The target is steroid Delta-isomerase from Sterolibacterium. Its binding site spans a helix running through Ala53, Phe54 and Met57, loops around Pro39 and Pro89, and the stretch from Trp118 to Pro125.

Target sequence: MPSSEEMKAAMRSYVERLNAADLEGVLALFTDDATVEDPVGAGVHSGAEAVRAFYAMAIASGARLSIVGPQRGSTSDAAAMALDVLVAPPGAPTMKVGVIETMRFNEAGKIVEMRAYWGPEDMAPAD

Starting binder sequence: MFEEELEKLVKEAKEQGVSDEEAKRKFFRDLWRLVFKNAEKVYLEDDDLDEDEKEAAYAYIFREALLVMFEILQQ

Backbone model:
């Protein structure tokens, strides 16, 4: 079972690799059967192909992620963080989204589940 | 086709009344489901697209979704 520090480090790697547009590096943090739900309520991306498509689109949108406030681990297999996400697809204004993400990990420290909590009230033009 | 389905979602949201909270939440959810459906098609149908073309298709889909989301949710 990963420690809180190991889970937090994996979440920082996730942010760093997305900001570097390192799609393969992002996917390497996940299991092949992992799920991603982002935003929660909009359907679940299940398995390697769906998760790849989701993050490929996020990278193409020009996503820039910043961790805000503390990351939180647990005494179990899950951790959470809050993010500000800037999205700037070519030809559109930059938007800012406030997101809380949770991740659940397996014993090898790979992400098996990611859920992102945000709704229409959390999205606005960036300045 | 993505554009036609997007136009239908926008029309439905406007007919329900964009100030209605339940209509905004439904529009938000349905919009992202449409976006993800089309992103998956780009991935699965990509034998005809190179990497630059896939990236452009993803960016286009996301851009159009953001523009209509902002238009509808800011009313």
């Amino acid at each position: 079972m990963p420690s809180s520090e190991e889970m937090k480090a994996a979440m920082r790697s996730y942010v760093e690799r997305l900001n570097a547009a390192d799609l393969e590096g992002v996917l390497a943090l996940f299991t092949d059967d992992a799920t991603v739900e982002d935003p929660v309520g909009a359907g679940v991306h299940s398995g390697a192909e769906a998760v790849r498509a989701f993050y490929a689109m996020a990278i193409a949108s020009g996503a820039r992620l910043s961790i805000v406030g503390p990351q939180r681990g647990s005494t179990s297999d899950a951790a959470a963080m809050a993010l500000d996400v800037l999205v700037a697809p070519p030809g559109a204004p930059t938007m800012k989204v406030g997101v809380i993400e949770t991740m659940r990990f397996n014993e090898a420290g790979k992400i098996v589940e990611m859920r992102a909590y945000w709704g229409p009230e959390d999205m606005a033009p960036a300045d | 086709m993505f554009e036609e389905e997007l136009e239908k979602l926008v029309k439905e949201a406007k007919e329900q009344g964009v100030s209605d909270e339940e209509a905004k939440r439904k529009f938000f959810r349905d919009l992202w489901r449409l976006v993800f459906k089309n992103a998956e098609k780009v991935y699965l149908e990509d034998d005809d697209l190179d990497e630059d073309e896939k990236e452009a298709a993803y960016a286009y889909i996301f851009r159009e979704a953001l523009l209509v989301m902002f238009e509808i949710l800011q009313q």

The binder, a 75-residue miniprotein, meets this site with its second and third helices and serves as the first baseline. All structures and binding outcomes here come from computation, not measurement.

## Phe62Gln and Leu73Tyr

Would the Phe62Gln, Leu73Tyr variant bind more weakly than the baseline, or more strongly? Probably neither; the predictions are roughly equal. Binder Phe62 lies against target Met57, Ser61, Val87 and Pro89, while glutamine keeps only Ser61. Tyr73, like the leucine, touches target Pro120. The contacts do not explain why losing the phenyl ring costs so little. The baseline stays.

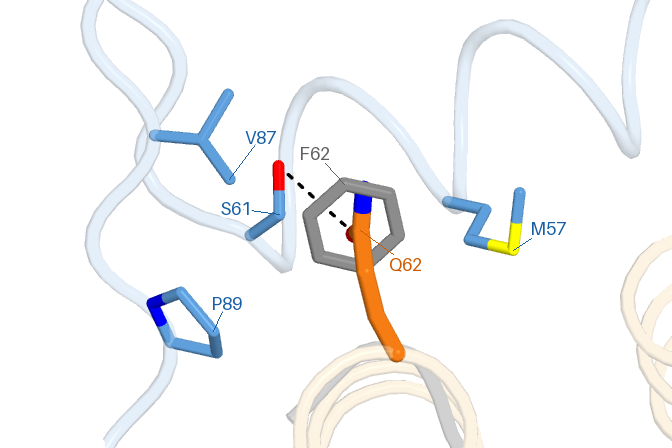
Phe62Gln beside target Met57, Ser61, Val87 and Pro89, with the old side chain gray, the new one orange and target residues blue. These views use one predicted model apiece and draw its polar contacts as dashes; only those that persist from model to model count as bonds in the text.

## Leu73Ile

If Leu73Ile were the only difference from the baseline, would binding remain the same? Yes, it is predicted to stay about level. Both greasy side chains reach target Pro120 from the third helix. Binder Gln74 gains a hydrogen bond to the backbone of target Met123, without evident benefit. Leucine stays.

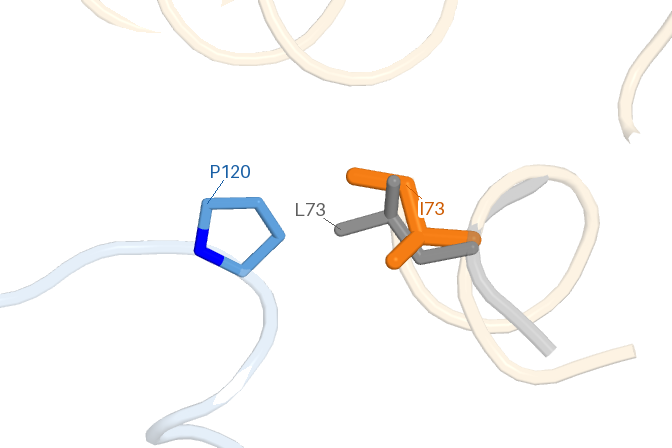
Leu73Ile beside target Pro120.

## Phe28Gln and Arg29Ile

Does the Phe28Gln, Arg29Ile variant show enhanced affinity? No, predicted affinity is diminished. In the second helix, binder Phe28 covers target Pro39, Trp118, Gly119 and Pro120, but polar glutamine retains only Pro120. Position 29 shifts from target Gly41 to Ala42, and binder Glu21 comes near the like charge of target Glu121. Lost nonpolar cover is a plausible cause, though either mutation could contribute. Neither is kept.

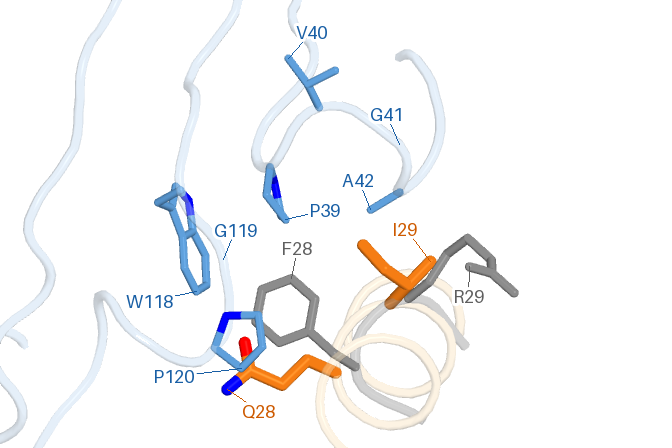
Phe28Gln and Arg29Ile near target Pro39, Gly41, Ala42, Trp118 and Pro120.

## Ala39Ser and Leu73Ile

Is Ala39Ser with Leu73Ile harmful or helpful? Neither, according to the prediction. Binder Ala39 only grazes target Ala53 and Met57; serine, slightly larger, rests against Met57. Ile73 again preserves the contact with target Pro120. Both changes are conservative in size, and the baseline stands.

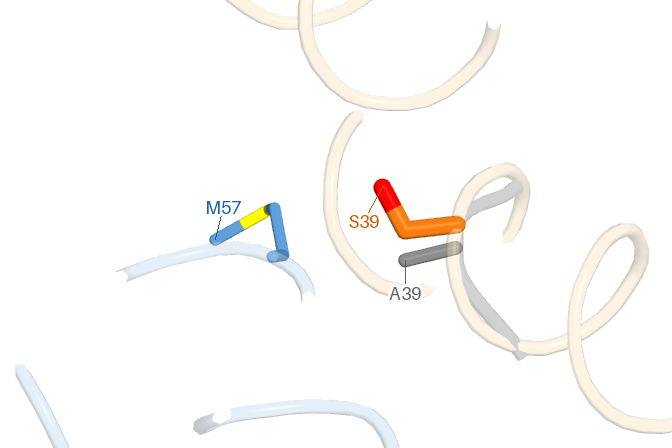
Ala39Ser beside target Met57.

## Leu66Phe and Phe70Met

Would Leu66Phe with Phe70Met weaken binding or strengthen it? Probably neither, as the computed result is similar. Binder position 66 keeps target Pro89 and Met95, trading Met123 for Val87 and Ala92. Position 70 keeps target Met95 and trades Pro125 for Pro93. Binder Tyr58 and Arg63 lose touch with target Ala60 and Gly91, respectively. This nonpolar patch seems to accept different hydrophobic shapes. The pair is not adopted.

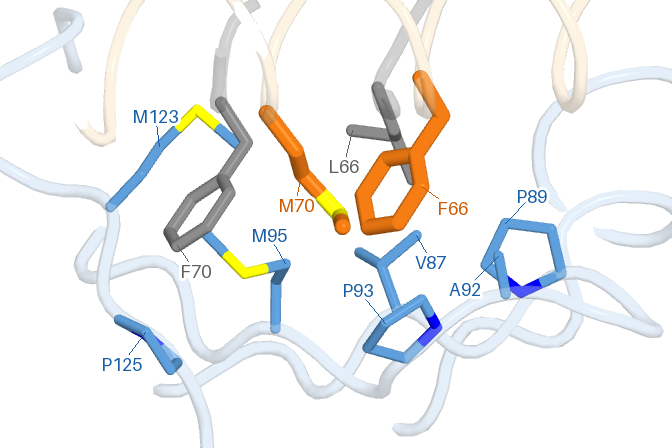
Leu66Phe and Phe70Met among target Val87, Pro89, Pro93, Met95, Met123 and Pro125.

## Ala39Phe and Ala59Tyr

With Ala39Phe and Ala59Tyr, would binding remain the same? No, it is expected to decrease. Binder Ala39 sits just within reach of target Ala53 and Met57, and binder Ala59 of target Ala60, Pro89 and Pro90. The variant cannot be placed reliably on the target, so its contacts are unknown. One or both rings may be too large for the gaps. The alanines stay.

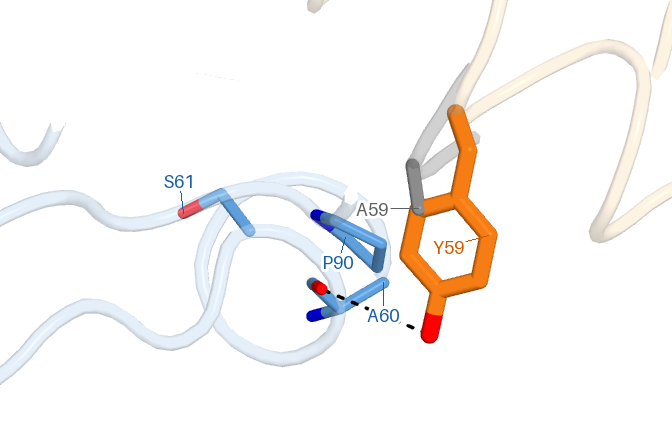
Ala59Tyr near target Ala60, Ser61 and Pro90.

## Phe28Met and Leu66Val

Does the Phe28Met, Leu66Val variant show enhanced affinity? Yes, the prediction improves. Binder Met28 keeps target Trp118, Gly119 and Pro120, exchanging Pro39 for Met123. Val66 keeps target Pro89 and reaches Ala92 instead of Met95 and Met123. Binder Lys24 and Arg25 now meet target Pro120 and binder Met69 meets target Met95, while binder Tyr58 leaves target Ala60.

A flexible methionine and a smaller valine may let the helices settle more snugly, but their effects cannot be separated. This variant becomes the baseline.

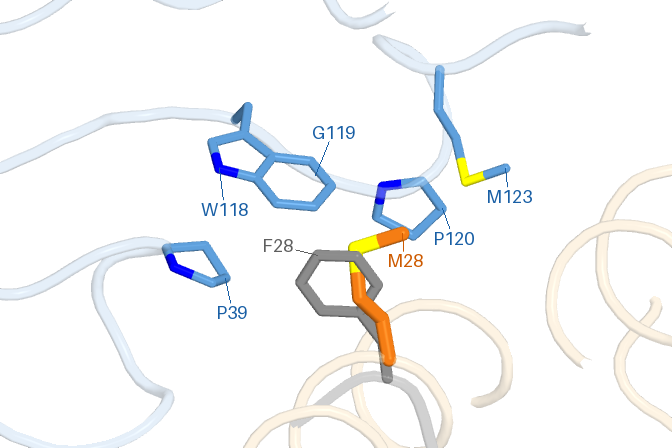
Phe28Met among target Pro39, Trp118, Gly119, Pro120 and Met123.

## Leu67Ile

Is Leu67Ile harmful or helpful? Neither, apparently, for predicted binding. Either isomer at this third-helix position touches target Ala92, whose small methyl group probably cares little where its partner branches. Leucine stays.

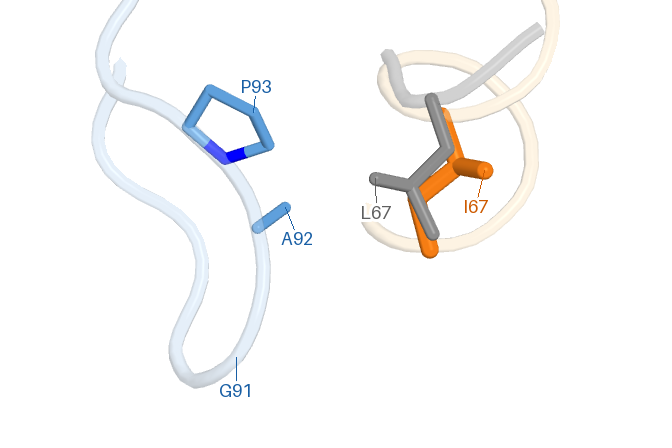
Leu67Ile beside target Gly91, Ala92 and Pro93.

## Val35Leu

Would the Val35Leu variant bind more weakly or more strongly? Most likely neither; the two are modelled as near equals. Leucine preserves the valine's hydrophobic contact with target Met57. Binder Glu40 gains a hydrogen bond to target His45, and binder Tyr58 regains target Ala60, yet these bring no clear advantage. Valine stays.

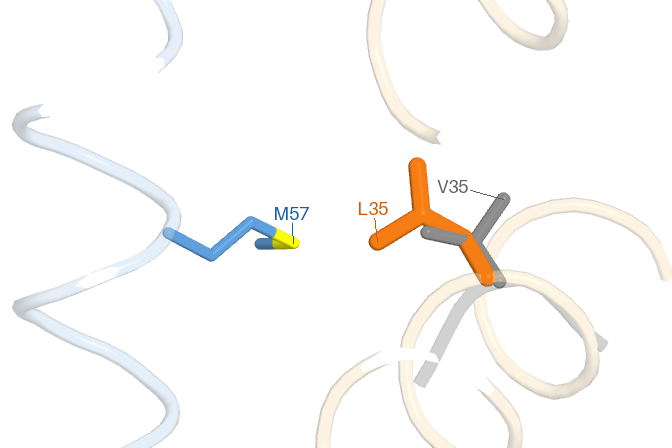
Val35Leu beside target Met57.

## Phe36Met and Tyr58Trp

If Phe36Met and Tyr58Trp were the only differences, would binding hold steady? No, it is predicted to fall. Binder Phe36 nestles among target Asp38, His45, Phe54 and Met57, whereas methionine reaches only His45 and Phe54. Trp58 keeps the tyrosine's partners, target Ala56 and Met57, and binder Met69 loses target Met95. Removing the broad ring at 36 is the likelier cause, although tryptophan may share responsibility. Both mutations are dropped.

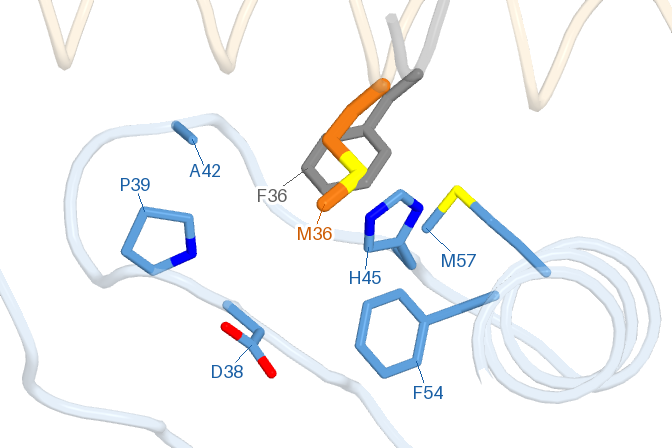
Phe36Met among target Asp38, Pro39, His45, Phe54 and Met57.

## Phe62His and Val66Phe

Does Phe62His with Val66Phe enhance affinity? No, computed affinity is comparable. Binder His62 keeps target Met57 and Ser61 but loses Val87 and Pro89. Phe66 leaves target Pro89 and Ala92 for Val87, Val97 and Met123, and the contacts of binder Met28, Arg63 and Met69 also shift. The new phenyl ring may make up for the one removed. The baseline is unchanged.

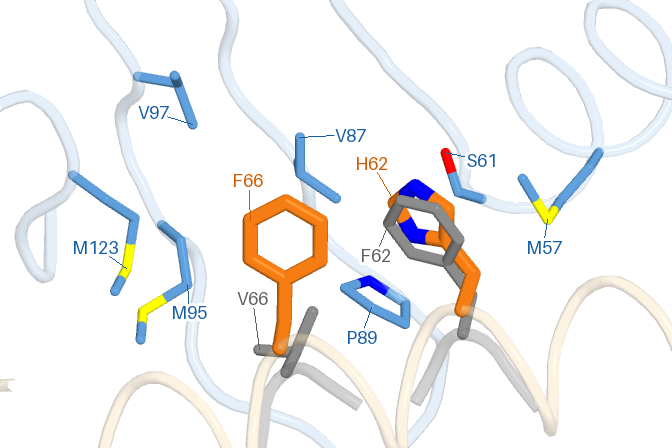
Phe62His and Val66Phe near target Met57, Ser61, Val87, Pro89, Val97 and Met123.

## Val35Phe

Is Val35Phe harmful or helpful? Harmful, the prediction suggests. Phenylalanine still touches target Met57, but neighboring binder Phe36 loses target Asp38. Since leucine is tolerated here, the rigid ring may exceed the available room and disturb its neighbor. Valine remains.

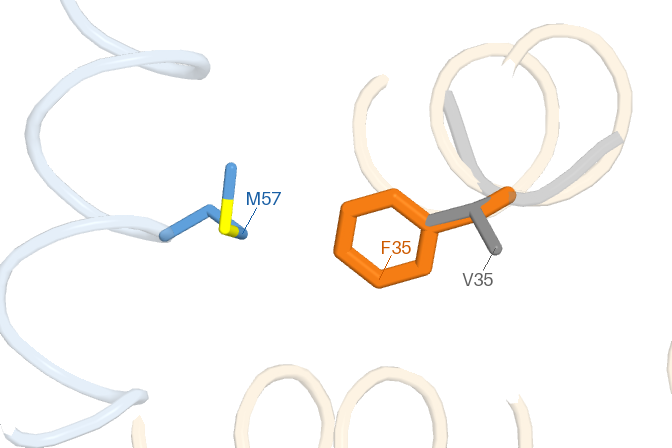
Val35Phe beside target Met57.

## Arg25Lys and Trp32Met

Would the Arg25Lys, Trp32Met variant be the weaker binder or the stronger? Probably neither; predicted binding is much the same. Binder Lys25 retains the positive charge and the contact with target Pro120. Met32 meets target Pro39 and Trp118 as tryptophan does, suggesting that a long nonpolar chain can stand in for the rings. Binder Leu73 also regains target Pro120. The pair is not carried forward.

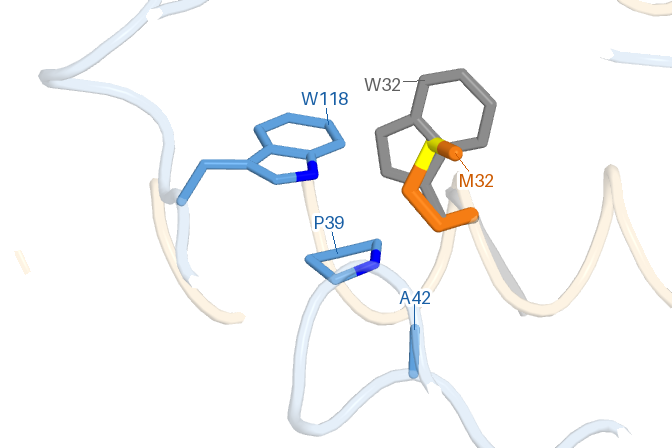
Trp32Met near target Pro39, Ala42 and Trp118.

## Arg33Glu and Met69Arg

With Arg33Glu and Met69Arg, would binding remain the same? No, a decrease is predicted. Binder Arg33 donates a hydrogen bond to the backbone of target Gly41; glutamate cannot, and keeps only the contact with Ala42. Arg69 still touches target Met123 and hydrogen bonds to its backbone, but loses Met95. Nearby, binder Met28, Phe70 and Gln74 lose target Met123, Pro93 and Pro125, respectively, though other contacts form.

The missing Gly41 bond, a charge among methionines, or both could be responsible. Neither mutation is kept.

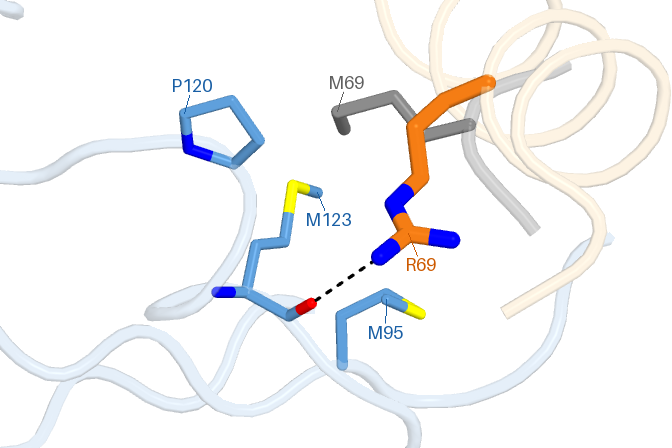
Met69Arg near target Met95, Pro120 and Met123.

## Glu40Tyr

Does the Glu40Tyr variant show enhanced affinity? Yes, predicted affinity rises. Binder Glu40, in the second helix, has no consistent partner, while tyrosine lies against Glu49 and Ala50 on the target's helix. The ring probably helps by covering new surface, and removing a negative charge near Glu49 may help too. With no accompanying mutation, the gain belongs to Tyr40, which joins the baseline.

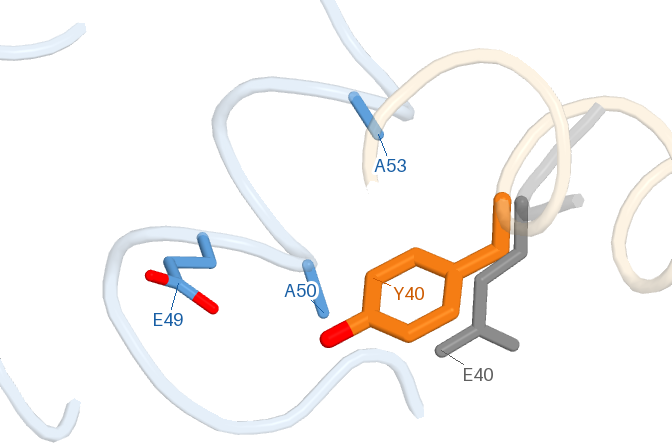
Glu40Tyr beside target Glu49, Ala50 and Ala53.

## Arg63Ala and Met69Leu

Is Arg63Ala with Met69Leu harmful or helpful? Helpful, as modelled. Binder Arg63 touches target Pro89 and Gly91 and hydrogen bonds to the Gly91 backbone; alanine keeps only Pro89. Leu69 retains target Met123 but gives up Met95. These losses do not explain the gain. Less flexible, helix-favoring side chains might steady the third helix, but neither can be credited alone. Both are carried forward.

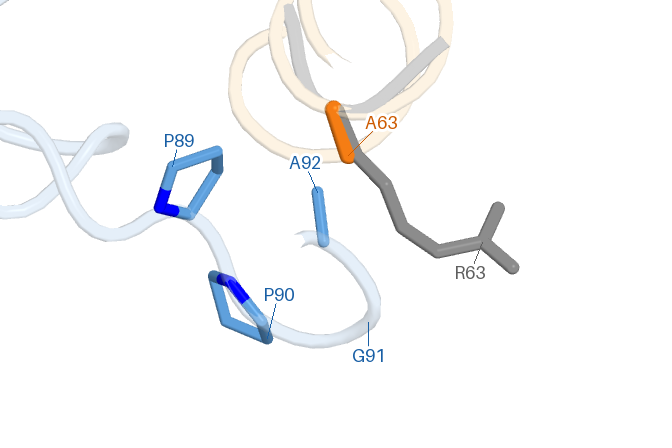
Arg63Ala beside target Pro89, Pro90, Gly91 and Ala92.

## The resulting design

The best design combines Phe28Met, Glu40Tyr, Arg63Ala, Leu66Val and Met69Leu. It is predicted to bind far better than the starting binder, with a confidently modelled interface.

Final binder sequence: MFEEELEKLVKEAKEQGVSDEEAKRKFMRDLWRLVFKNAYKVYLEDDDLDEDEKEAAYAYIFAEAVLVLFEILQQ

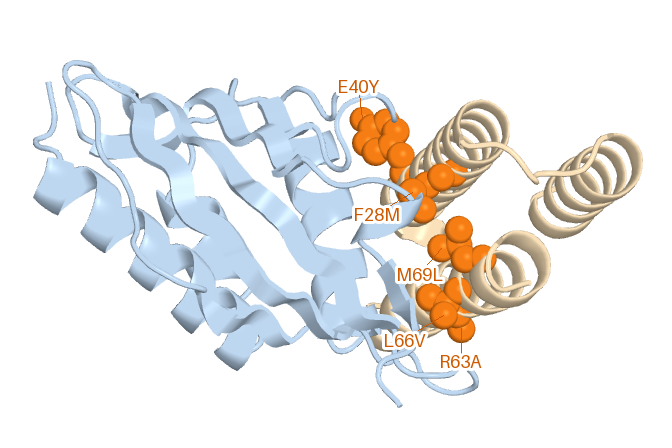
The final complex, with the target pale blue, the binder pale orange and side chains that differ from the start as orange spheres.

## What the target wants

The predictions favor a largely hydrophobic face across both helices. On the binder's second helix, that means Met28 against target Trp118 through Pro120 and Met123, a sizable nonpolar residue at 32 against Pro39 and Trp118, and Phe36 among His45, Phe54 and Met57. Binder position 35 suits valine or leucine, and 39 a small residue. Binder Tyr40, the one improvement traced to a single mutation, joins Tyr43 along the target's helix, while binder Arg33 supplies a backbone hydrogen bond to target Gly41.

On the third helix, binder Tyr58 and Phe62 flank target Met57, although 62 tolerates polar substitutes in the pairs tried. The favored design sets compact Ala63 and Val66 against target Pro89, Leu69 against Met123, and Phe70 over Met95 and Pro125. Conservative swaps at binder positions 67 and 73 change little.

The predictions argue against phenylalanine at binder position 35. With less certainty, since they come from paired mutations, they also disfavor large rings at 39 and 59, glutamine at 28, methionine at 36, glutamate at 33 and arginine at 69. Throughout, they appear to reward well-fitted nonpolar side chains more than extra bulk or added hydrogen bonds.